Shaping a minibinder against the toxin ChpB

The binder covers a surface of ChpB, a toxin from Gammaproteobacteria, where helices, strands and loops form a hydrophobic patch bordered by polar and acidic residues. The binder is a 76-residue miniprotein with an opening loop and three helices. All structures and binding effects described here come from computation, and none has been measured.

Target sequence: MAKFVFHQASIVHLDFDPQAGREMSGPHFALVISNDEFNQSEMAMVCPITQGTYHREGGFTTSLMGTGTQTQGVVVANAAQVLDMKARNARFVEYVDSDTLDIVIAKVQAIIE

Starting binder: MKKFKNKKGGVLTPKELKEAFKLFKEYREVLKELGPEDMKDLAKKFKEELKKGKASFEALKEFFKDLEEAAKKKKQ

Predicted structure:
Amino acid sequence: MAKFVFHQASIVHLDFDPQAGREMSGPHFALVISNDEFNQSEMAMVCPITQGTYHREGGFTTSLMGTGTQTQGVVVANAAQVLDMKARNARFVEYVDSDTLDIVIAKVQAIIE
Amino acid sequence: MKKFKNKKGGVLTPKELKEAFKLFKEYREVLKELGPEDMKDLAKKFKEELKKGKASFEALKEFFKDLEEAAKKKKQ
Repeated sequence: MAKFVFHQASIVHLDFDPQAGREMSGPHFALVISNDEFNQSEMAMVCPITQGTYHREGGFTTSLMGTGTQTQGVVVANAAQVLDMKARNARFVEYVDSDTLDIVIAKVQAIIE
Repeated sequence: MKKFKNKKGGVLTPKELKEAFKLFKEYREVLKELGPEDMKDLAKKFKEELKKGKASFEALKEFFKDLEEAAKKKKQ
């Protein structure tokens, strides 16, 4: 089983970067939006999932509320990053449904508006 | 040529996000032509560039450039 290879639509748990104790107060969740072929590299483009009330200035978020996931929060499409999944000790949590994934991707593509 | 940078290192700007999705779409079939070994080899450079603090989008562009070259060699 490929330990750090995730399918598109995976919600993953990411440890904090172990660099020198720059730790935040808890684990991070993110949604994998890159395709399966790219993800075989053990890299992935992910959108962070946050529960904070932080300002959504010009950003595009998609709520997970009502989508059936156990993971709660909003997917932040305009904060996507390409990460080394092994370096972040990524672990699979669950899948989002295809409708939710499609909405996130559509919002990324509409960001320039 | 001035660069606009958010000093975050890893977060893609809105324009970079749009371009990244364009690249994933355009090279989807090429990605299928390369096996896991080739993908991991291309990723080595990508990971090293991220360690040096290179912006994720710049490293991603280099990855697709290398991907295209590798696929061309396999067909010729």

Each mutant is built on and compared with the current lead, which at first is the starting binder. Residues belong to the binder unless marked as the target's.

1. What does L17→T do in the first helix? It brings a predicted gain and becomes the current lead. Leucine contacts target M45, A80 and V108; threonine keeps the first two and trades the last for target I111. K18 gains a hydrogen bond to the target's I111 backbone and K15 reaches target E113, so the smaller residue may let its neighbours settle closer.

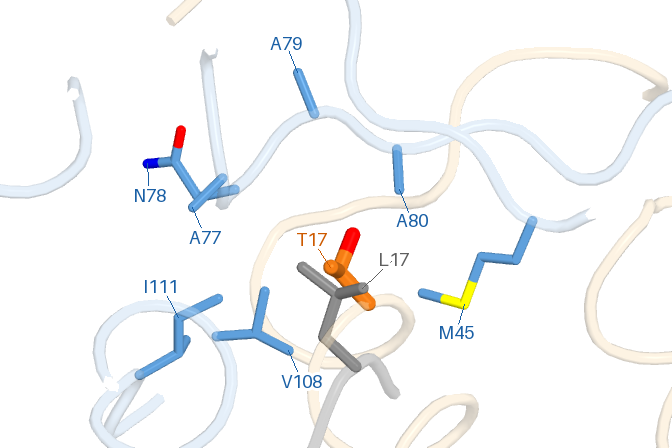
L17→T near target M45, A80, V108 and I111, with the old side chain gray, the new one orange and target residues blue. Only one of the repeated predictions is pictured each time, with dashes for its possible hydrogen bonds; some don't hold up in repeat predictions, and the text doesn't count them.

2. How does K25→Y fare further along that helix? The mutant is predicted to bind worse. Lysine only grazes target Q109, tyrosine finds no lasting partner, and K15 loses target E113. The ring seems to add bulk without useful packing.

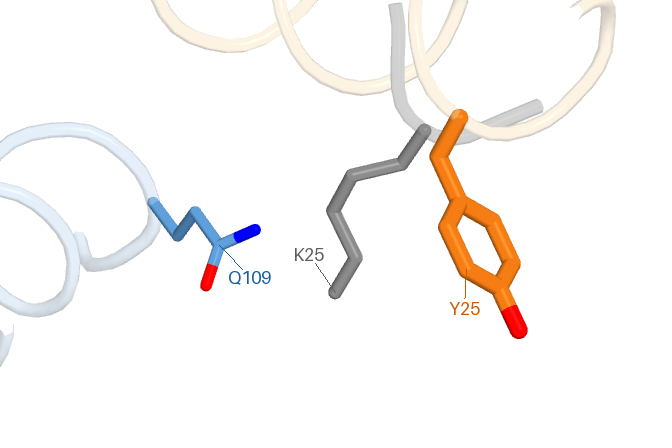
K25→Y beside target Q109.

3. What follows from M1→T and V11→D in the opening loop? The predicted loss is large. Valine rests against target A79 and Q81, whereas aspartate forms a salt bridge with target R88 in a shifted pose. L12's backbone hydrogen bond moves from target A80 to target V82, and T1 merely brushes target E23. The altered backbone pairing may be costly, though neither mutation is tested alone.

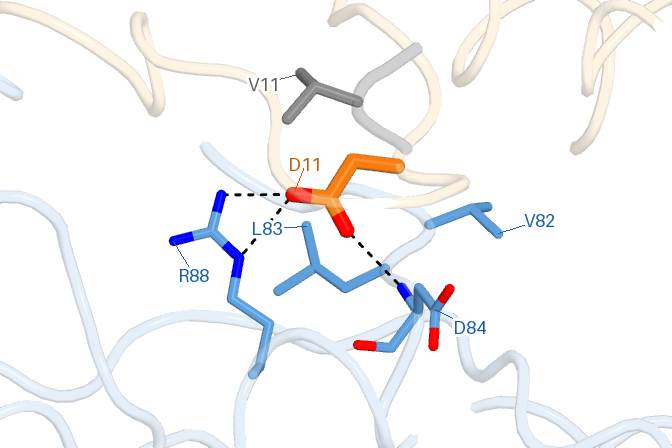
V11→D near target V82, L83, D84 and R88, with the old binder laid onto the new pose.

4. Does L12→M matter in the same loop? Predicted binding is weaker. Methionine keeps the backbone hydrogen bond to target A80 but packs against target M45 instead, while T17 loses target A80 and I111. Branched leucine may seat this corner better than a flexible chain does.

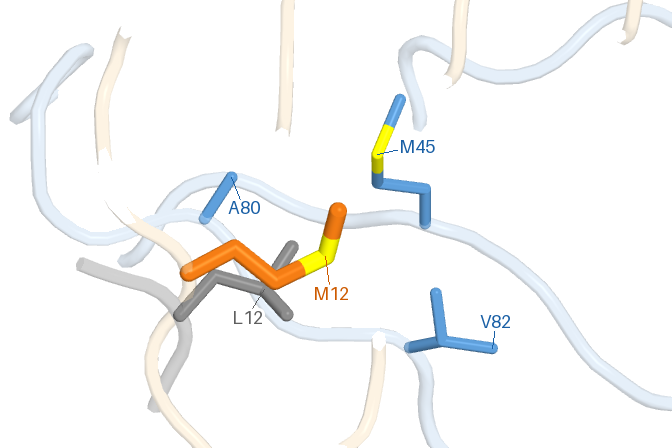
L12→M near target M45, A80 and V82.

5. What about T17→I with R28→K, both in the first helix? Predicted affinity is about the same, and neither is kept. Isoleucine adds target N78 and A79, and lysine meets target E37 where arginine skimmed target N35. However, L12 loses its backbone bond to target A80, which may cancel the added packing.

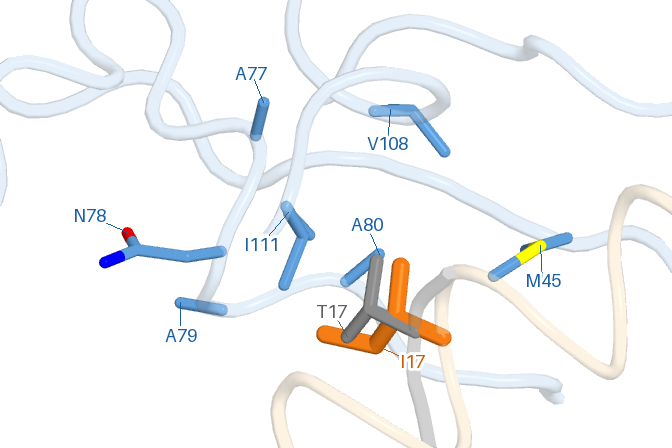
T17→I among target M45, N78, A79, A80 and I111.

6. How does the interface respond to K32→Q in the first helix and M39→F in the second? The modelled interface deteriorates. Glutamine stays against target E37 and adds a hydrogen bond to it, while position 39 exchanges target F38 for target Q40. Losing that hydrophobic partner could be the cost, but so could removing a positive charge beside an acid.

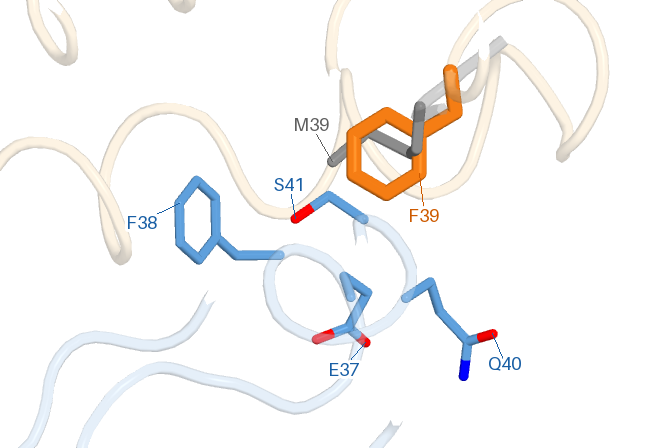
M39→F near target E37, F38, Q40 and S41.

7. What happens with R28→M alone? A large predicted loss follows. Arginine only lightly touches target N35, yet the mutant cannot be placed reliably, so direct contacts explain little. Since lysine is tolerated in mutant 5, a positive charge near target E37 may matter.

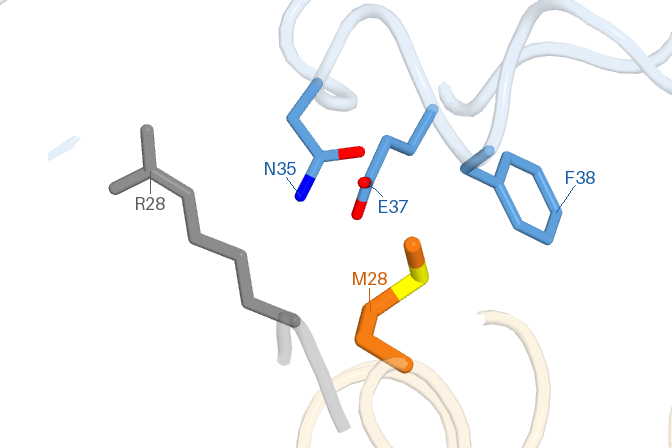
R28→M near target N35, E37 and F38.

8. Where do K15→R and F24→Y, both in the first helix, take the design? Predicted binding is far weaker, with no dependable docking arrangement. In the current lead, K15 contacts target E113 and F24 lies against target S34, F38 and M45. Tyrosine's hydroxyl may fit poorly in that largely nonpolar site, although arginine could also contribute.

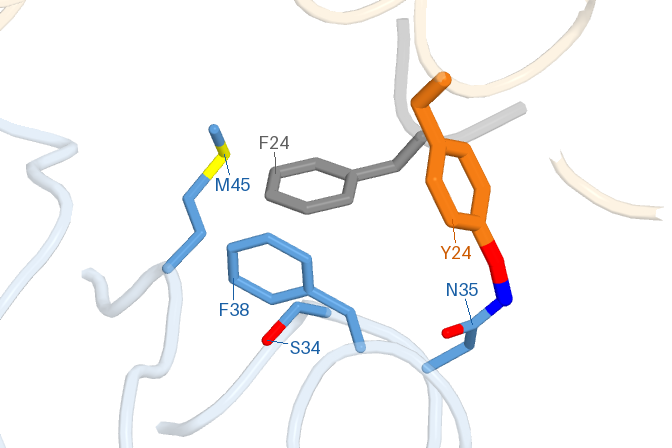
F24→Y among target S34, N35, F38 and M45.

9. And F24→L together with D41→E in the second helix? The modelled interface improves, and both join the current lead. Leucine preserves the packing on target S34, F38 and M45 and the backbone hydrogen bond to target N35. R28 now reaches target E37, A43 target M43, and L60 target V82. Position 41 has no stable contact either way, so a closer fit around the smaller leucine is plausible but unproven.

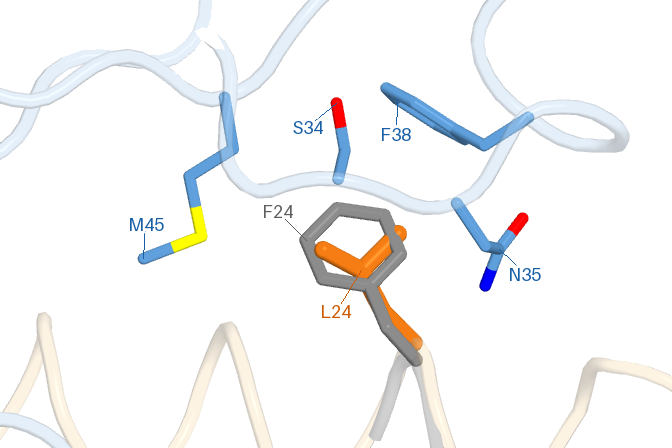
F24→L among target S34, N35, F38 and M45.

10. What is the effect of F21→Q in the first helix? Predicted affinity is much lower. Phenylalanine spans target I33, M45, I105, V108 and Q109, and with glutamine the binder has no convincing placement. A polar amide is probably a poor substitute for a ring in this greasy pocket.

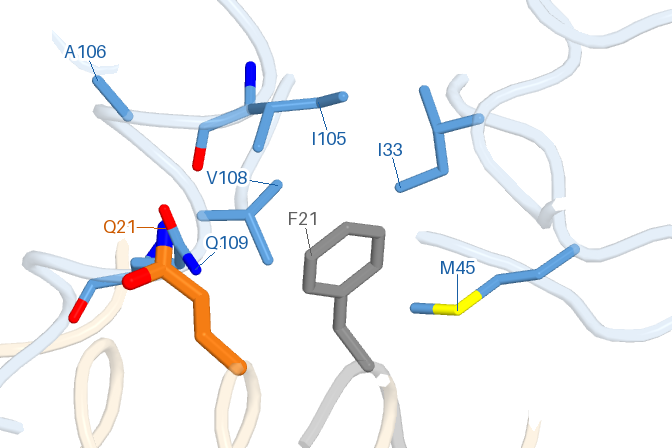
F21→Q near target I33, M45, I105 and V108, with the mutant laid onto the earlier pose.

11. Does L31→M, late in the first helix, change anything? This mutant is predicted to bind better and becomes the current lead. Both side chains lie against target E37 and F38, and F64 loses target F38, so the contacts do not explain the gain. Methionine may simply adapt better to the surface.

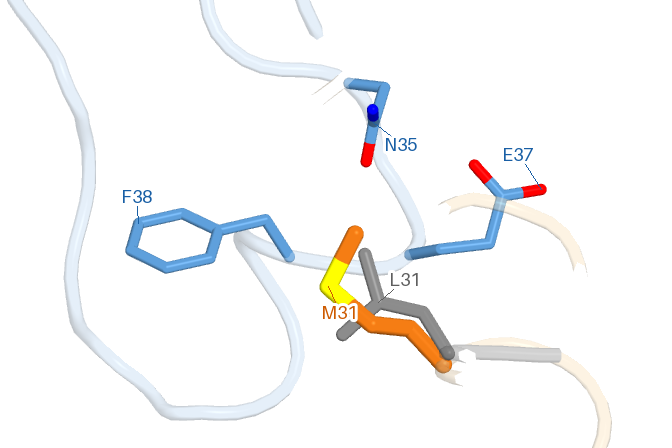
L31→M beside target N35, E37 and F38.

12. What comes of L50→P in the second helix with F63→R in the third? The pair gives a large predicted loss and leaves the pose uncertain. L50 scarcely reaches target V82, but F63 covers target F38 and M43. Proline could disrupt its helix, and arginine puts a charge against nonpolar residues; either might be responsible.

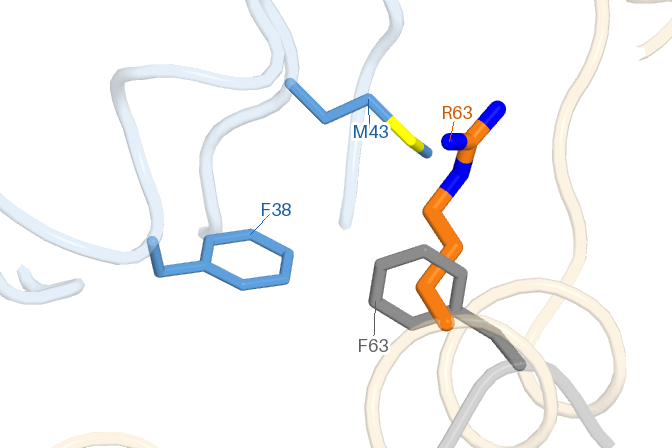
F63→R beside target F38 and M43.

13. How do K18→Y in the first helix and L60→W in the third compare with the current lead? Predicted affinity is lower. Tyrosine adds target Q109 but gives up lysine's hydrogen bond to the target's I111 backbone. Tryptophan retains target F38 and V82 and adds target M45, while V11 loses target A79. The extra packing apparently fails to repay these losses.

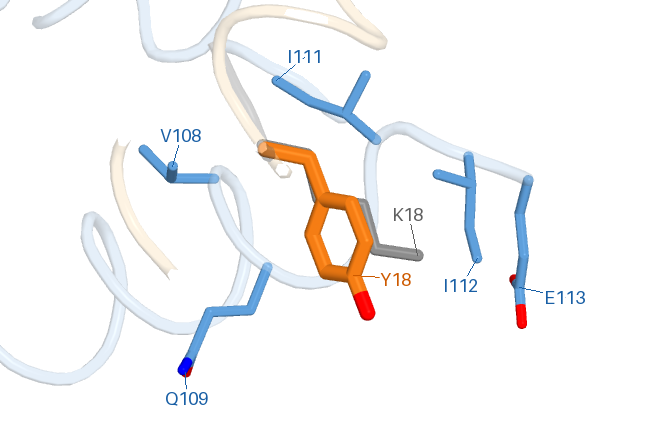
K18→Y near target Q109, I111 and E113.

14. What do M31→N and, in the second helix, A43→F do together? The modelled interface deteriorates sharply. Asparagine loses target F38 and hardly reaches target E37. Phenylalanine spreads from alanine's partner, target M43, onto target F38 and S41, and the binder shifts. Lost hydrophobic packing at 31 and crowding at 43 are both possible causes.

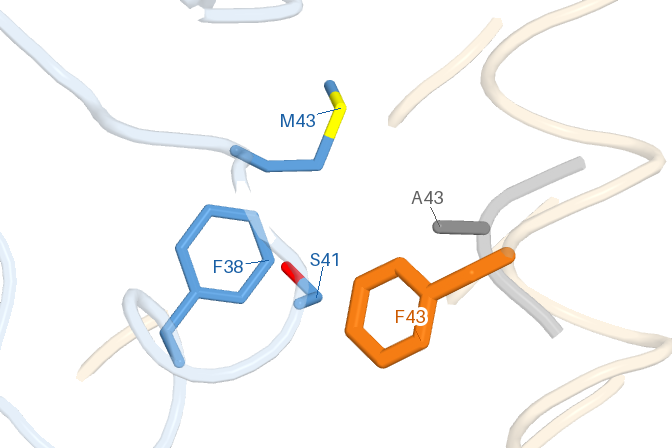
A43→F beside target F38, S41 and M43.

15. Does K40→Y in the second helix make a difference? Predicted binding is essentially unchanged, so lysine stays. It skims target Q40 and S41, whereas tyrosine leans on target E42. K47 also gains target E42, but A43 and F63 lose target M43, which looks like an even trade.

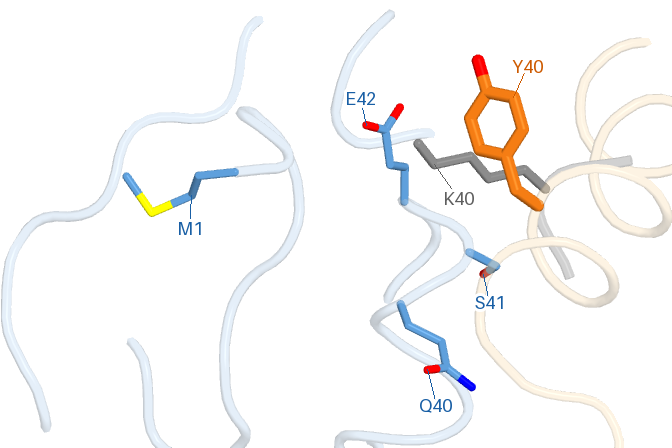
K40→Y near target Q40, S41 and E42.

16. What about L50→M by itself? The modelled interface holds level, and leucine is retained. Both side chains make only glancing contact with target V82, suggesting that this position contributes little directly.

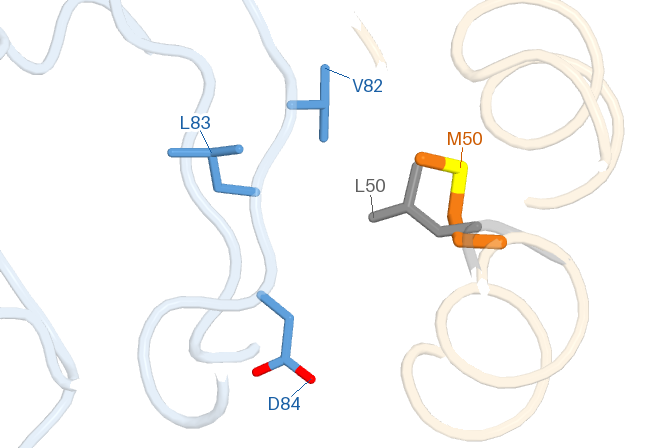
L50→M near target V82, L83 and D84.

17. How does K8→A in the opening loop turn out? There is no clear predicted gain or loss, and the current lead stands. Lysine just brushes target Q19 and alanine has no persistent contact, so little seems to be at stake.

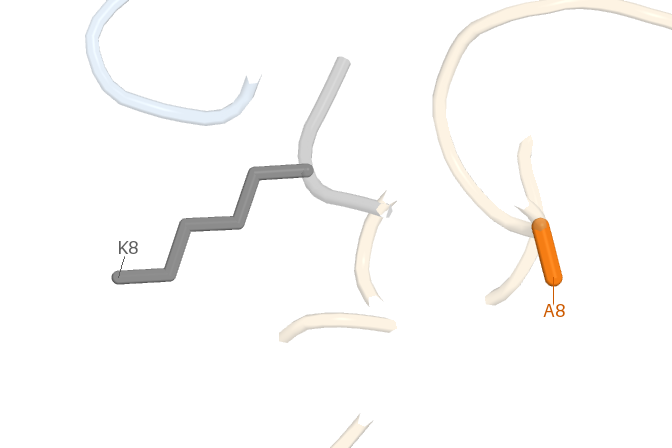
K8→A, with the old binder laid onto the new pose and no target residue close enough to draw.

18. What does F21→D do? The mutant is predicted to bind far worse. The ring that contacts target I33, M45, I105 and V108 is gone, and no trustworthy pose emerges. As with glutamine, the likely problem is a polar group in a hydrophobic pocket, here with a charge to bury as well.

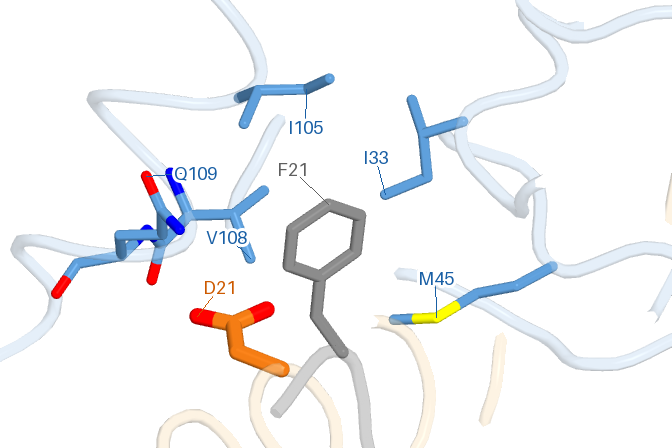
F21→D near target I33, M45, I105 and V108, with the mutant laid onto the earlier pose.

The best design overall is mutant 11, which carries L17→T, F24→L, L31→M and D41→E. Its predicted binding is far stronger than the starting binder's, and its interface is modelled with confidence.

Final binder: MKKFKNKKGGVLTPKETKEAFKLLKEYREVMKELGPEDMKELAKKFKEELKKGKASFEALKEFFKDLEEAAKKKKQ

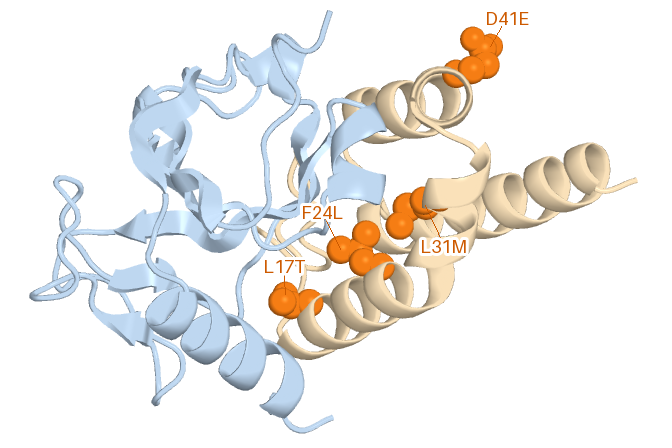
The final complex, with the target pale blue, the binder pale orange and side chains that differ from the start as orange spheres.

Against ChpB, the predictions favor a hydrophobic centre of well-fitted side chains. F21 fills the pocket formed by target I33, M45, I105 and V108, while L24, M31, M39, L60 and F63 surround target F38. Leucine suits position 24 in the company of E41, flexible methionine suits 31, and small threonine suits 17. At the rim, they favor L12's backbone pairing with target A80, K18's hydrogen bond to target I111, and a positive residue at 28, where arginine forms a salt bridge with target E37.

The predictions argue against polar residues at 21 and against trading the charge at 28 for methionine. Paired mutations also counsel caution with charges at 11 or 63 and proline at 50. No mutant that introduces a new aromatic side chain yields a predicted gain, so fit appears to count for more here than bulk.